Biochemist: The target is a general secretion pathway GspH domain-containing protein from an unclassified Vulcanococcus, possibly just one domain of it: MTVAILGILSGISFVTFTRNWRDERVKAASRETAAWLDEARRIAIQKATPCRIRVDRELRQLSLDPNPNNPSEFCATTLYAPLDLQTRVQNSSELILCSTALVANEDPAITSLSCTTAQDGSSSVVFTPRGTAPTGLLLKFHMPQAGADRCVAVLAPLGQVRSGKATSTGCDFTTAF

The starting design is a 74-residue minibinder: GLSEEELELIKKLAERVIKKNRKLLGKRAEKSEKYLNNAPAEQVGMYILAYALYEPLDEDIKKFKEFFYKYLKQ

The two are predicted to dock like this:
Amino acid sequence: MTVAILGILSGISFVTFTRNWRDERVKAASRETAAWLDEARRIAIQKATPCRIRVDRELRQLSLDPNPNNPSEFCATTLYAPLDLQTRVQNSSELILCSTALVANEDPAITSLSCTTAQDGSSSVVFTPRGTAPTGLLLKFHMPQAGADRCVAVLAPLGQVRSGKATSTGCDFTTAF
Amino acid sequence: GLSEEELELIKKLAERVIKKNRKLLGKRAEKSEKYLNNAPAEQVGMYILAYALYEPLDEDIKKFKEFFYKYLKQ
């Protein structure tokens, strides 16, 4: 009886620790992403030029993306390095990054985005010289065996960057952390 | 601010944006069209700037960028 109880308690503790550790990694990924995007928004304002952001879902990487037709127009700068979530958040390929566009005044609380499997390819969002985002972006961050998925949104059209938690219908941005 | 000719070009380019959004977004384009039809010219111009990043640099976009960046510096 005593040995079996200790075995069960040890197993429960290990599962809880692993889930909490993975949940903290997902939170960190979302916070790093929100901070990175908010700084990109400030750069667009400071340089008075549009900043195009490439979100590479396969690489789990965000970067300033130059305009191939007019490279000097973008706010690309050597001082603003890409965000590589795999190396920053430490845990390899287990982090899944998903995205969908947000049109003007679309509510991310009721915008559906499935994020149980990896998406390939990339998506983009633009911050204007006034820090607005005429079309926004909803991101989800998922890790197997973690807590709730986390969300980052670039709201359209004003360009506010918000972080929050996934719900059954979308993302809730009303709770801090 | 913006001259009558500059406002006409903004309107022309906004119509191009609306057409592209309808093709790409289907029914969801209705919200962006409503926004573009009701927003101040500066905000419509910001939308056009974002659109123009994905388009070849034709004469209308070139003229727009020239005057709109000048306007933004004021």

How does it sit?

Structural biologist: Every structure here is predicted, and every verdict on binding is computed from those structures rather than measured. The binder's third helix lies across target Pro50, Val126, Thr128 to Arg130 and Pro134. The following loop reaches target Arg52, Asn69 and Phe74, with the second and fourth helices touching on the flanks. We compare each design with the template, the best design so far.

Biochemist: Binder Leu53, in that loop, rests against target Pro50, Phe74 and Val126. Does Leu53→Asn give better affinity?

Structural biologist: No, predicted affinity is far poorer, and no reliable pose emerges. This particular template probably depends on leucine covering that nonpolar patch.

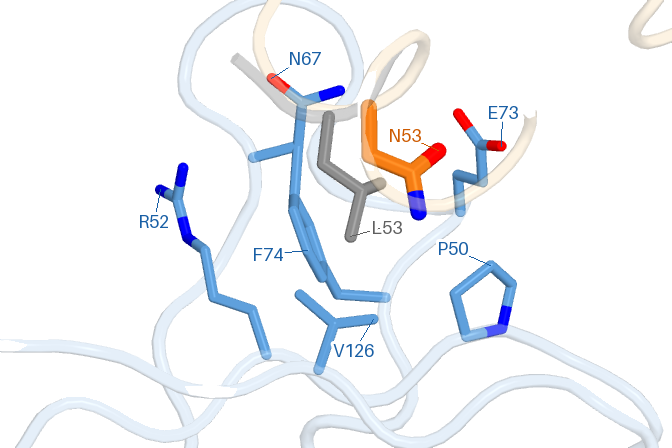
Leu53→Asn overlaid on the template's pose near target Pro50, Phe74 and Val126, with the old side chain gray, the new orange and target residues blue. Each close-up shows one of several predicted models, with close polar atoms joined by dashes; the text counts only contacts that most of the models share.

Biochemist: In the same loop, Glu55 hydrogen-bonds through its backbone to target Asn69. Does Glu55→Tyr make the binder less effective?

Structural biologist: Yes, far less effective in the prediction, with no convincing placement. Tyrosine could offer the same backbone bond, so the contacts don't explain it.

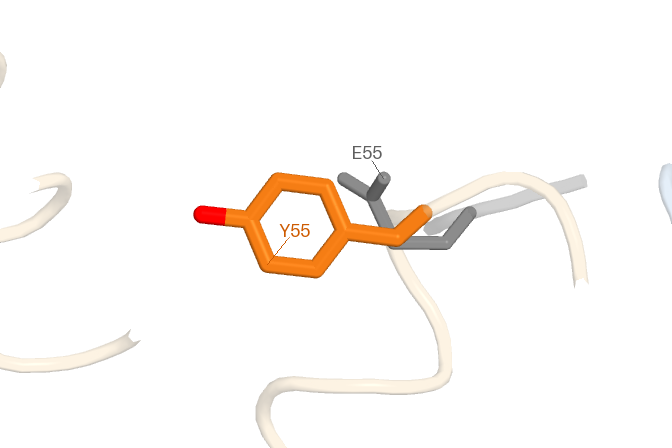
Glu55→Tyr, with no target residue close enough to draw.

Biochemist: Ser32 in the second helix grazes target Ala104, Gln43 in the third grazes target Thr132, and Leu53 covers its patch. With Ser32→Phe, Gln43→Asp and Leu53→Gly, does binding go down?

Structural biologist: Yes, predicted binding falls sharply and the pose becomes uncertain. Glycine may leave the patch bare and loosen the loop, but no edit can be singled out.

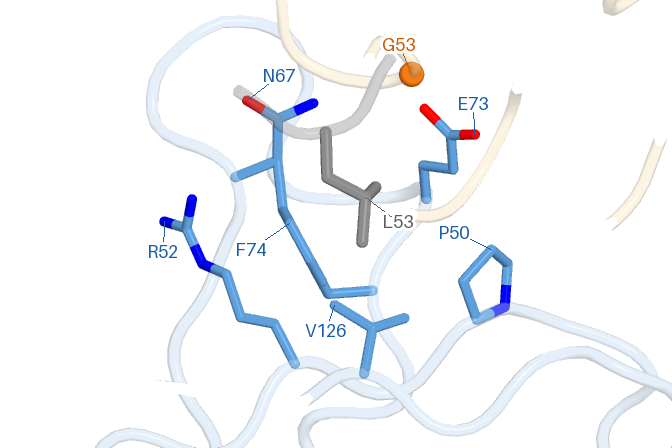
Leu53→Gly overlaid on the template's pose near target Pro50, Phe74 and Val126.

Biochemist: Leu72, in the fourth helix, leans on target Pro129. Does Leu72→Met improve affinity?

Structural biologist: No, computed affinity is much poorer, without a dependable pose. Both residues are hydrophobic, so leucine's compact, branched shape may be what suits the proline ring.

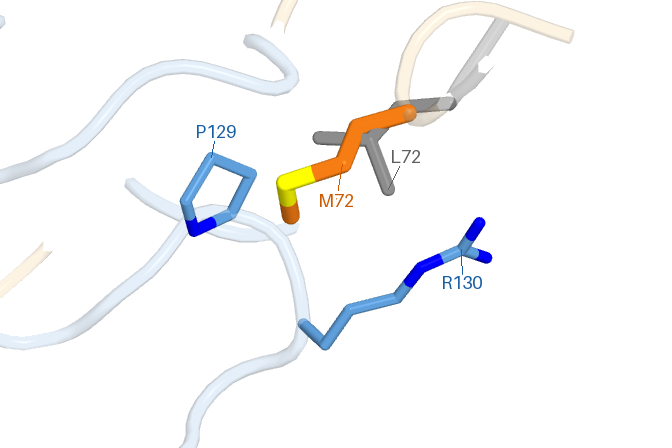
Leu72→Met beside target Pro129 and Arg130.

Biochemist: Arg28, in the second helix, forms a salt bridge with target Glu106 and a hydrogen bond to target Ala101's backbone. Lys65, in the fourth, brushes target Asn67. Do Arg28→Lys, Lys65→Arg and Leu72→Phe make the binder less effective?

Structural biologist: Yes, much less effective by prediction, and it finds no clear seat. Lysine keeps arginine's charge but offers fewer hydrogen-bond donors, and phenylalanine may fit poorly against target Pro129. Any of the edits could be responsible.

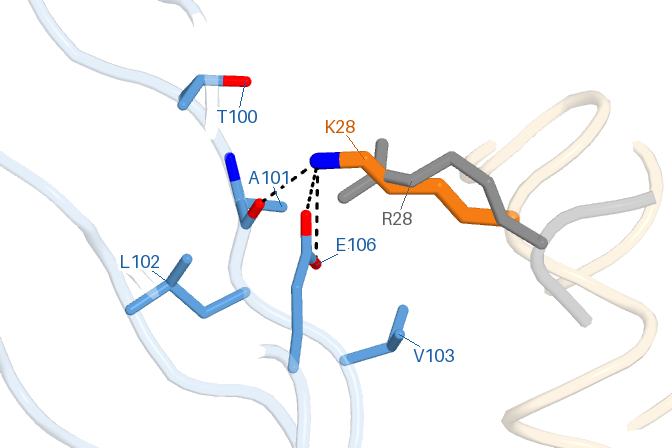
Arg28→Lys near target Ala101, Val103 and Glu106.

Biochemist: Glu42, in the third helix, pairs with target Arg130, while Glu55 and Pro56 adjoin target Asn69. After Glu42→Phe, Glu55→Val and Pro56→Phe, does binding drop?

Structural biologist: Yes, modelled binding drops steeply, with no trustworthy pose. Removing the acid beside the arginine or reshaping the loop could each contribute.

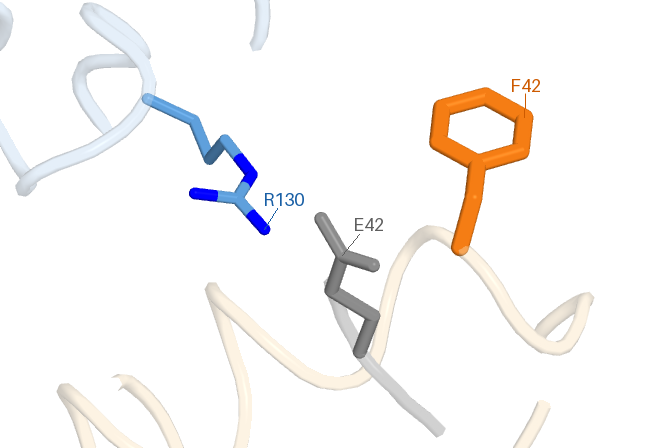
Glu42→Phe overlaid on the template's pose beside target Arg130.

Biochemist: Met46, in the third helix, lies along target Thr128, Pro129 and Arg130. Does Met46→Glu give better affinity?

Structural biologist: No, predicted affinity is far poorer and the placement is unresolved. Perhaps glutamate gives up methionine's packing without putting its charge where the target can accommodate it.

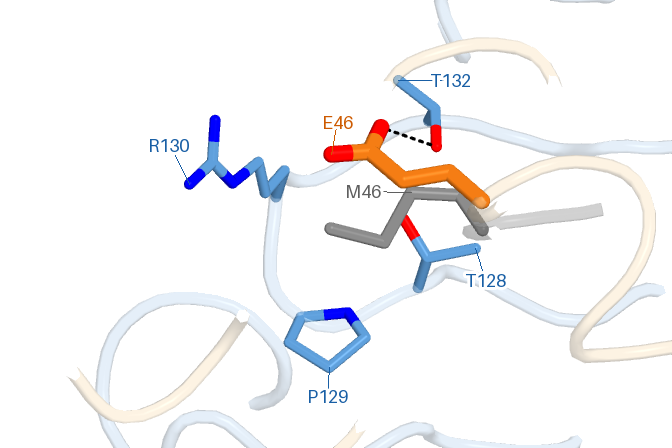
Met46→Glu near target Thr128, Pro129, Arg130 and Thr132.

Biochemist: Tyr35, in the second helix, contacts target Ala104 and Pro157. Does Tyr35→Trp, combined with Leu53→Phe and Lys65→Thr, leave the binder less effective?

Structural biologist: Yes, far less effective in the model, which settles on no credible pose. The larger rings may crowd their sites, though their effects can't be separated from the lysine's loss.

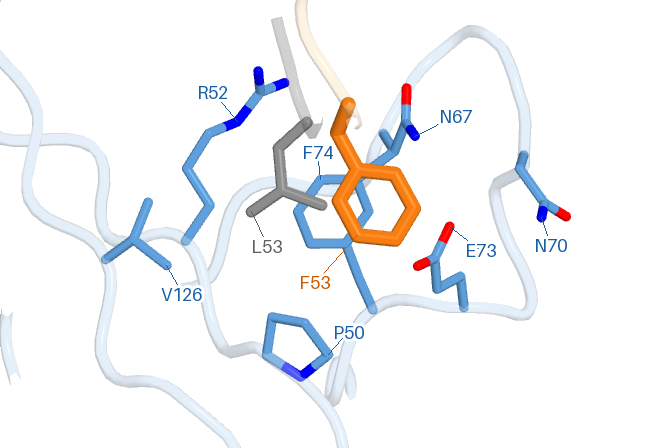
Leu53→Phe overlaid on the template's pose near target Pro50, Phe74 and Val126.

Biochemist: Lys65 only skims target Asn67. With Lys65→Phe alone, does binding go down?

Structural biologist: Yes, predicted binding falls heavily, and the pose is unreliable. So faint a contact doesn't account for that, although the polar surroundings, including target Glu73, may favor lysine.

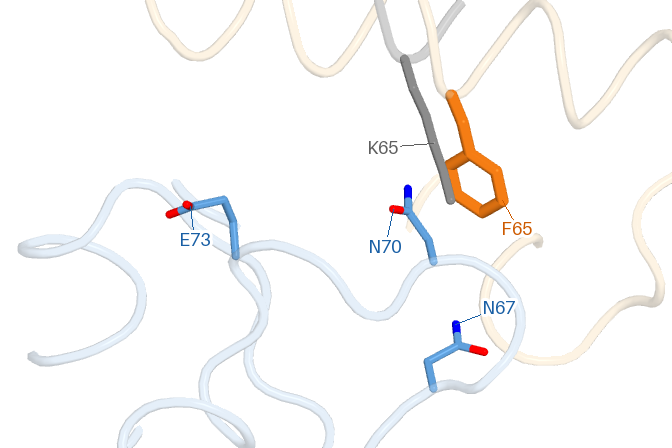
Lys65→Phe near target Asn67, Asn70 and Glu73.

Biochemist: Leu49, in the third helix, nestles against target Pro50 and Pro129. Does Leu49→Tyr raise affinity?

Structural biologist: No, computed affinity is much lower, with no well-defined complex. The space between the prolines probably suits leucine better than a broad aromatic ring.

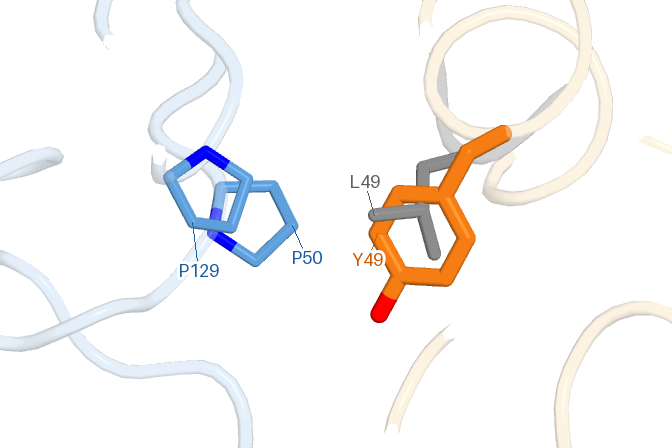
Leu49→Tyr beside target Pro50 and Pro129.

Biochemist: Return to Met46, along target Thr128 to Arg130. Does Met46→Asp make the binder less effective?

Structural biologist: No, it is predicted to be more effective, and this becomes the template. Asp46 gives up target Pro129 but still contacts Thr128 and Arg130, adding a salt bridge to Arg130 and a hydrogen bond to target Thr132. Binder Glu42 loses its own bridge to that arginine, while Leu72 now touches it. Since glutamate fares badly here, the shorter reach probably matters as much as the charge.

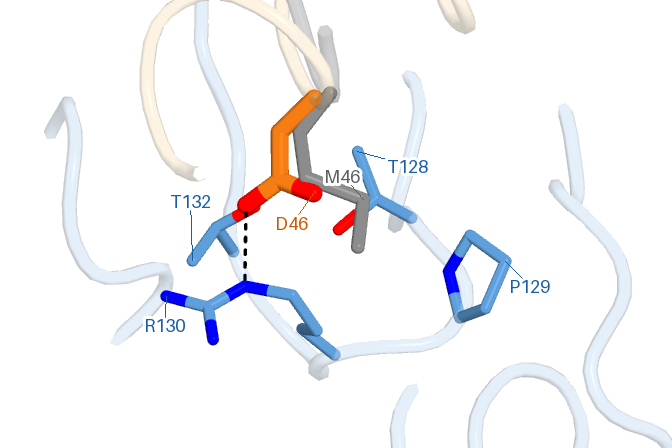
Met46→Asp near target Thr128, Pro129, Arg130 and Thr132.

Biochemist: Its neighbor Tyr47 rests on target Pro134. After Tyr47→Val, does binding decline?

Structural biologist: Yes, predicted binding declines greatly. Valine still touches the proline, and binder Leu25, Leu53 and Lys65 even gain contacts with target Val103, Phe74 and Glu73, respectively. The contacts alone don't explain the loss, but an aromatic face may cover proline much better than valine can.

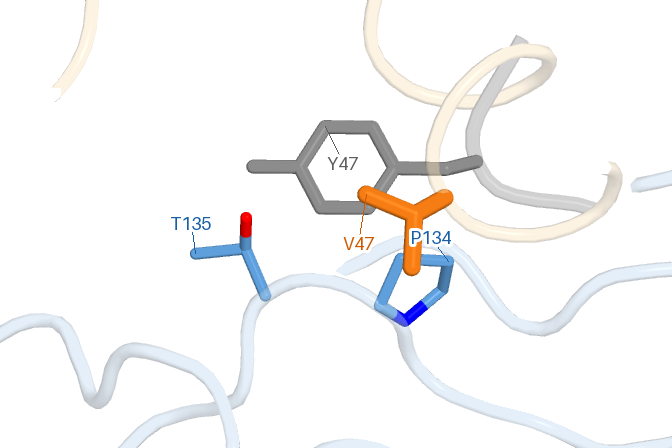
Tyr47→Val beside target Pro134 and Thr135.

Biochemist: Ala52, in the third helix, has no lasting contact with the target. Does Ala52→Tyr give better affinity?

Structural biologist: Yes, predicted affinity is better, so the edit enters the template. Tyrosine makes no lasting contact either, though binder Lys65 now meets target Glu73. The benefit is presumably indirect, perhaps through packing within the binder.

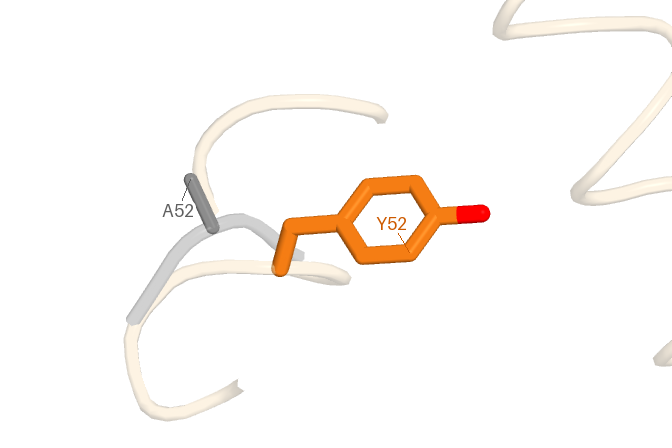
Ala52→Tyr, with no target residue close enough to draw.

Biochemist: In this template, Ser32 has no persistent target contact and Tyr35 touches target Ala104 and Pro157. Loop residue Tyr54 lies against target Arg52, Asp65, Pro66 and Asn67, hydrogen-bonding to the backbones of Asp65 and Asn67. Do Ser32→Leu, Tyr35→Ala and Tyr54→Thr make it less effective?

Structural biologist: Yes, far less effective by prediction, with no secure pose. Shrinking both tyrosines probably removes substantial packing, but the individual effects remain unknown.

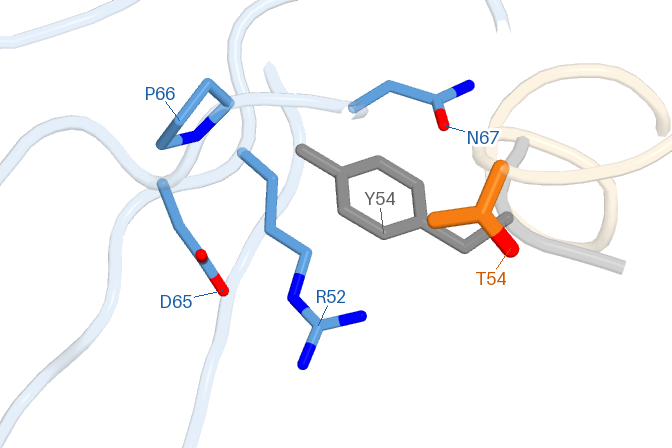
Tyr54→Thr overlaid on the template's pose near target Arg52, Asp65, Pro66 and Asn67.

Biochemist: Lys19 and Leu25, in the first helix, make no consistent target contact. Leu53 now touches target Pro50, Glu73 and Val126, with its backbone bonded to target Asn67. With Lys19→Glu, Leu25→Tyr and Leu53→Asn, does binding go down?

Structural biologist: No, predicted binding goes up, and all three edits join the template. Glu19 stays clear of the target, while Tyr25 reaches target Ala101, Val103 and Thr135. Asn53 retains target Pro50 and the bond to Asn67, adding a backbone bond to target Asn70 and a hydrogen bond to Glu73. Binder Lys65 stops packing against that glutamate.

Elsewhere, binder Asp46 settles against target Thr132, Tyr47 hydrogen-bonds to target Pro134's backbone, and Tyr51 to target Thr135. Leu53→Asn alone is very damaging in the starting design, so its effect seems to depend on the surrounding sequence. No single edit can take the credit.

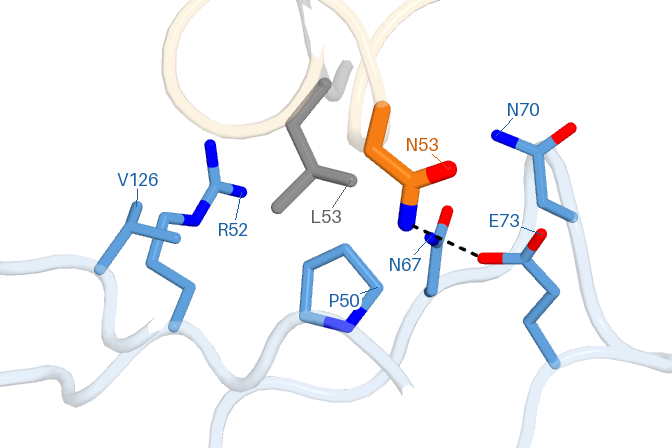
Leu53→Asn near target Pro50, Asn67, Asn70 and Glu73.

Biochemist: Lys31, in the second helix, lightly brushes target Ala104 and Asn105. Does Lys31→Asn improve affinity?

Structural biologist: No, modelled affinity is poorer. Asn31 rests against target Ala104 and hydrogen-bonds to its backbone, but binder Asp46 loses its hold on target Thr132, and Leu72 leaves target Arg130. The new bond may come at the cost of shifting the central interface.

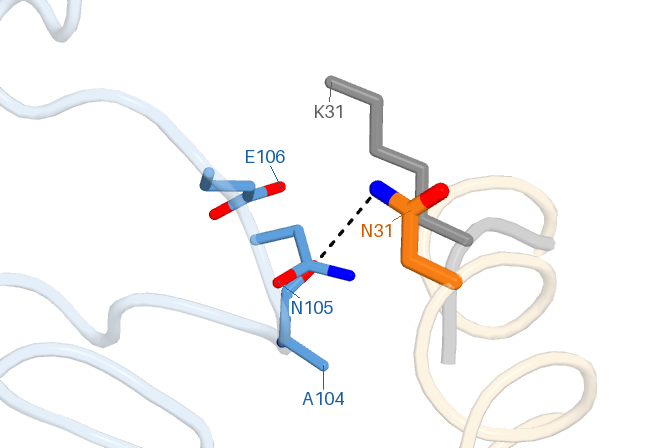
Lys31→Asn near target Ala104, Asn105 and Glu106.

Biochemist: Leu49 sits against target Pro50 and Pro129, and Pro56 against target Asn69. Tyr54 now spans target Pro50 to Arg52 and Asp65 to Asn67, hydrogen-bonding to the backbones of Pro50 and Arg52 and, through its own backbone, to Asn69. Do Leu49→Phe, Tyr54→Asp and Pro56→Tyr make the binder less effective?

Structural biologist: Yes, it is predicted to be far less effective. Phe49 keeps only target Pro50, Asp54 only target Asn67, and Tyr56 has no stable contact. Binder Lys31 and Ser32 gain target Asn105 and Ala104, respectively, but Tyr25 loses target Ala101 and Glu42 loses target Arg130. Removing Tyr54's ring is a plausible cause, though it isn't tested alone.

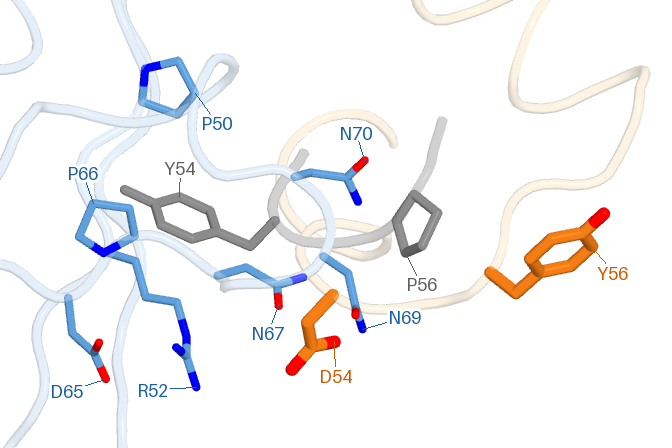
Tyr54→Asp and Pro56→Tyr near target Pro50, Arg52, Asp65 to Asn67 and Asn69.

Biochemist: Which design is best overall?

Structural biologist: The one carrying Met46→Asp, Ala52→Tyr, Lys19→Glu, Leu25→Tyr and Leu53→Asn, which has a confidently modelled interface and is predicted to bind far better than the start: GLSEEELELIKKLAERVIEKNRKLYGKRAEKSEKYLNNAPAEQVGDYILAYYNYEPLDEDIKKFKEFFYKYLKQ

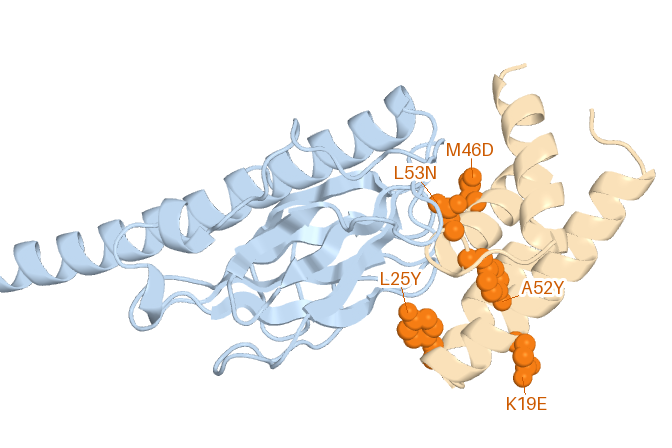
The whole final complex, with the target pale blue, the binder pale orange and side chains that differ from the start as orange spheres.

Biochemist: So what does this target want from a binder?

Structural biologist: The predictions favor a short acid at binder position 46 facing target Arg130 and Thr132, leucines at 49 and 72 against target Pro50 and Pro129, and tyrosine at 47 over target Pro134. Tyrosine at 52 seems to help indirectly.

With less isolated evidence, they favor Tyr54 spread between target Pro50 and Asn67, Tyr25 on target Val103, Arg28 paired with target Glu106, and Tyr35 on target Pro157. Around target Glu73, the best design places binder Asn53, Lys65 and Tyr69, but asparagine at 53 is supported only alongside the other retained edits.

They disfavor glutamate at 46, valine at 47, tyrosine at 49 or 55, phenylalanine at 65, methionine at 72 and asparagine at 31. Even similar side chains are often poor substitutes here, and a new contact at the edge may not repay what it disturbs at the center.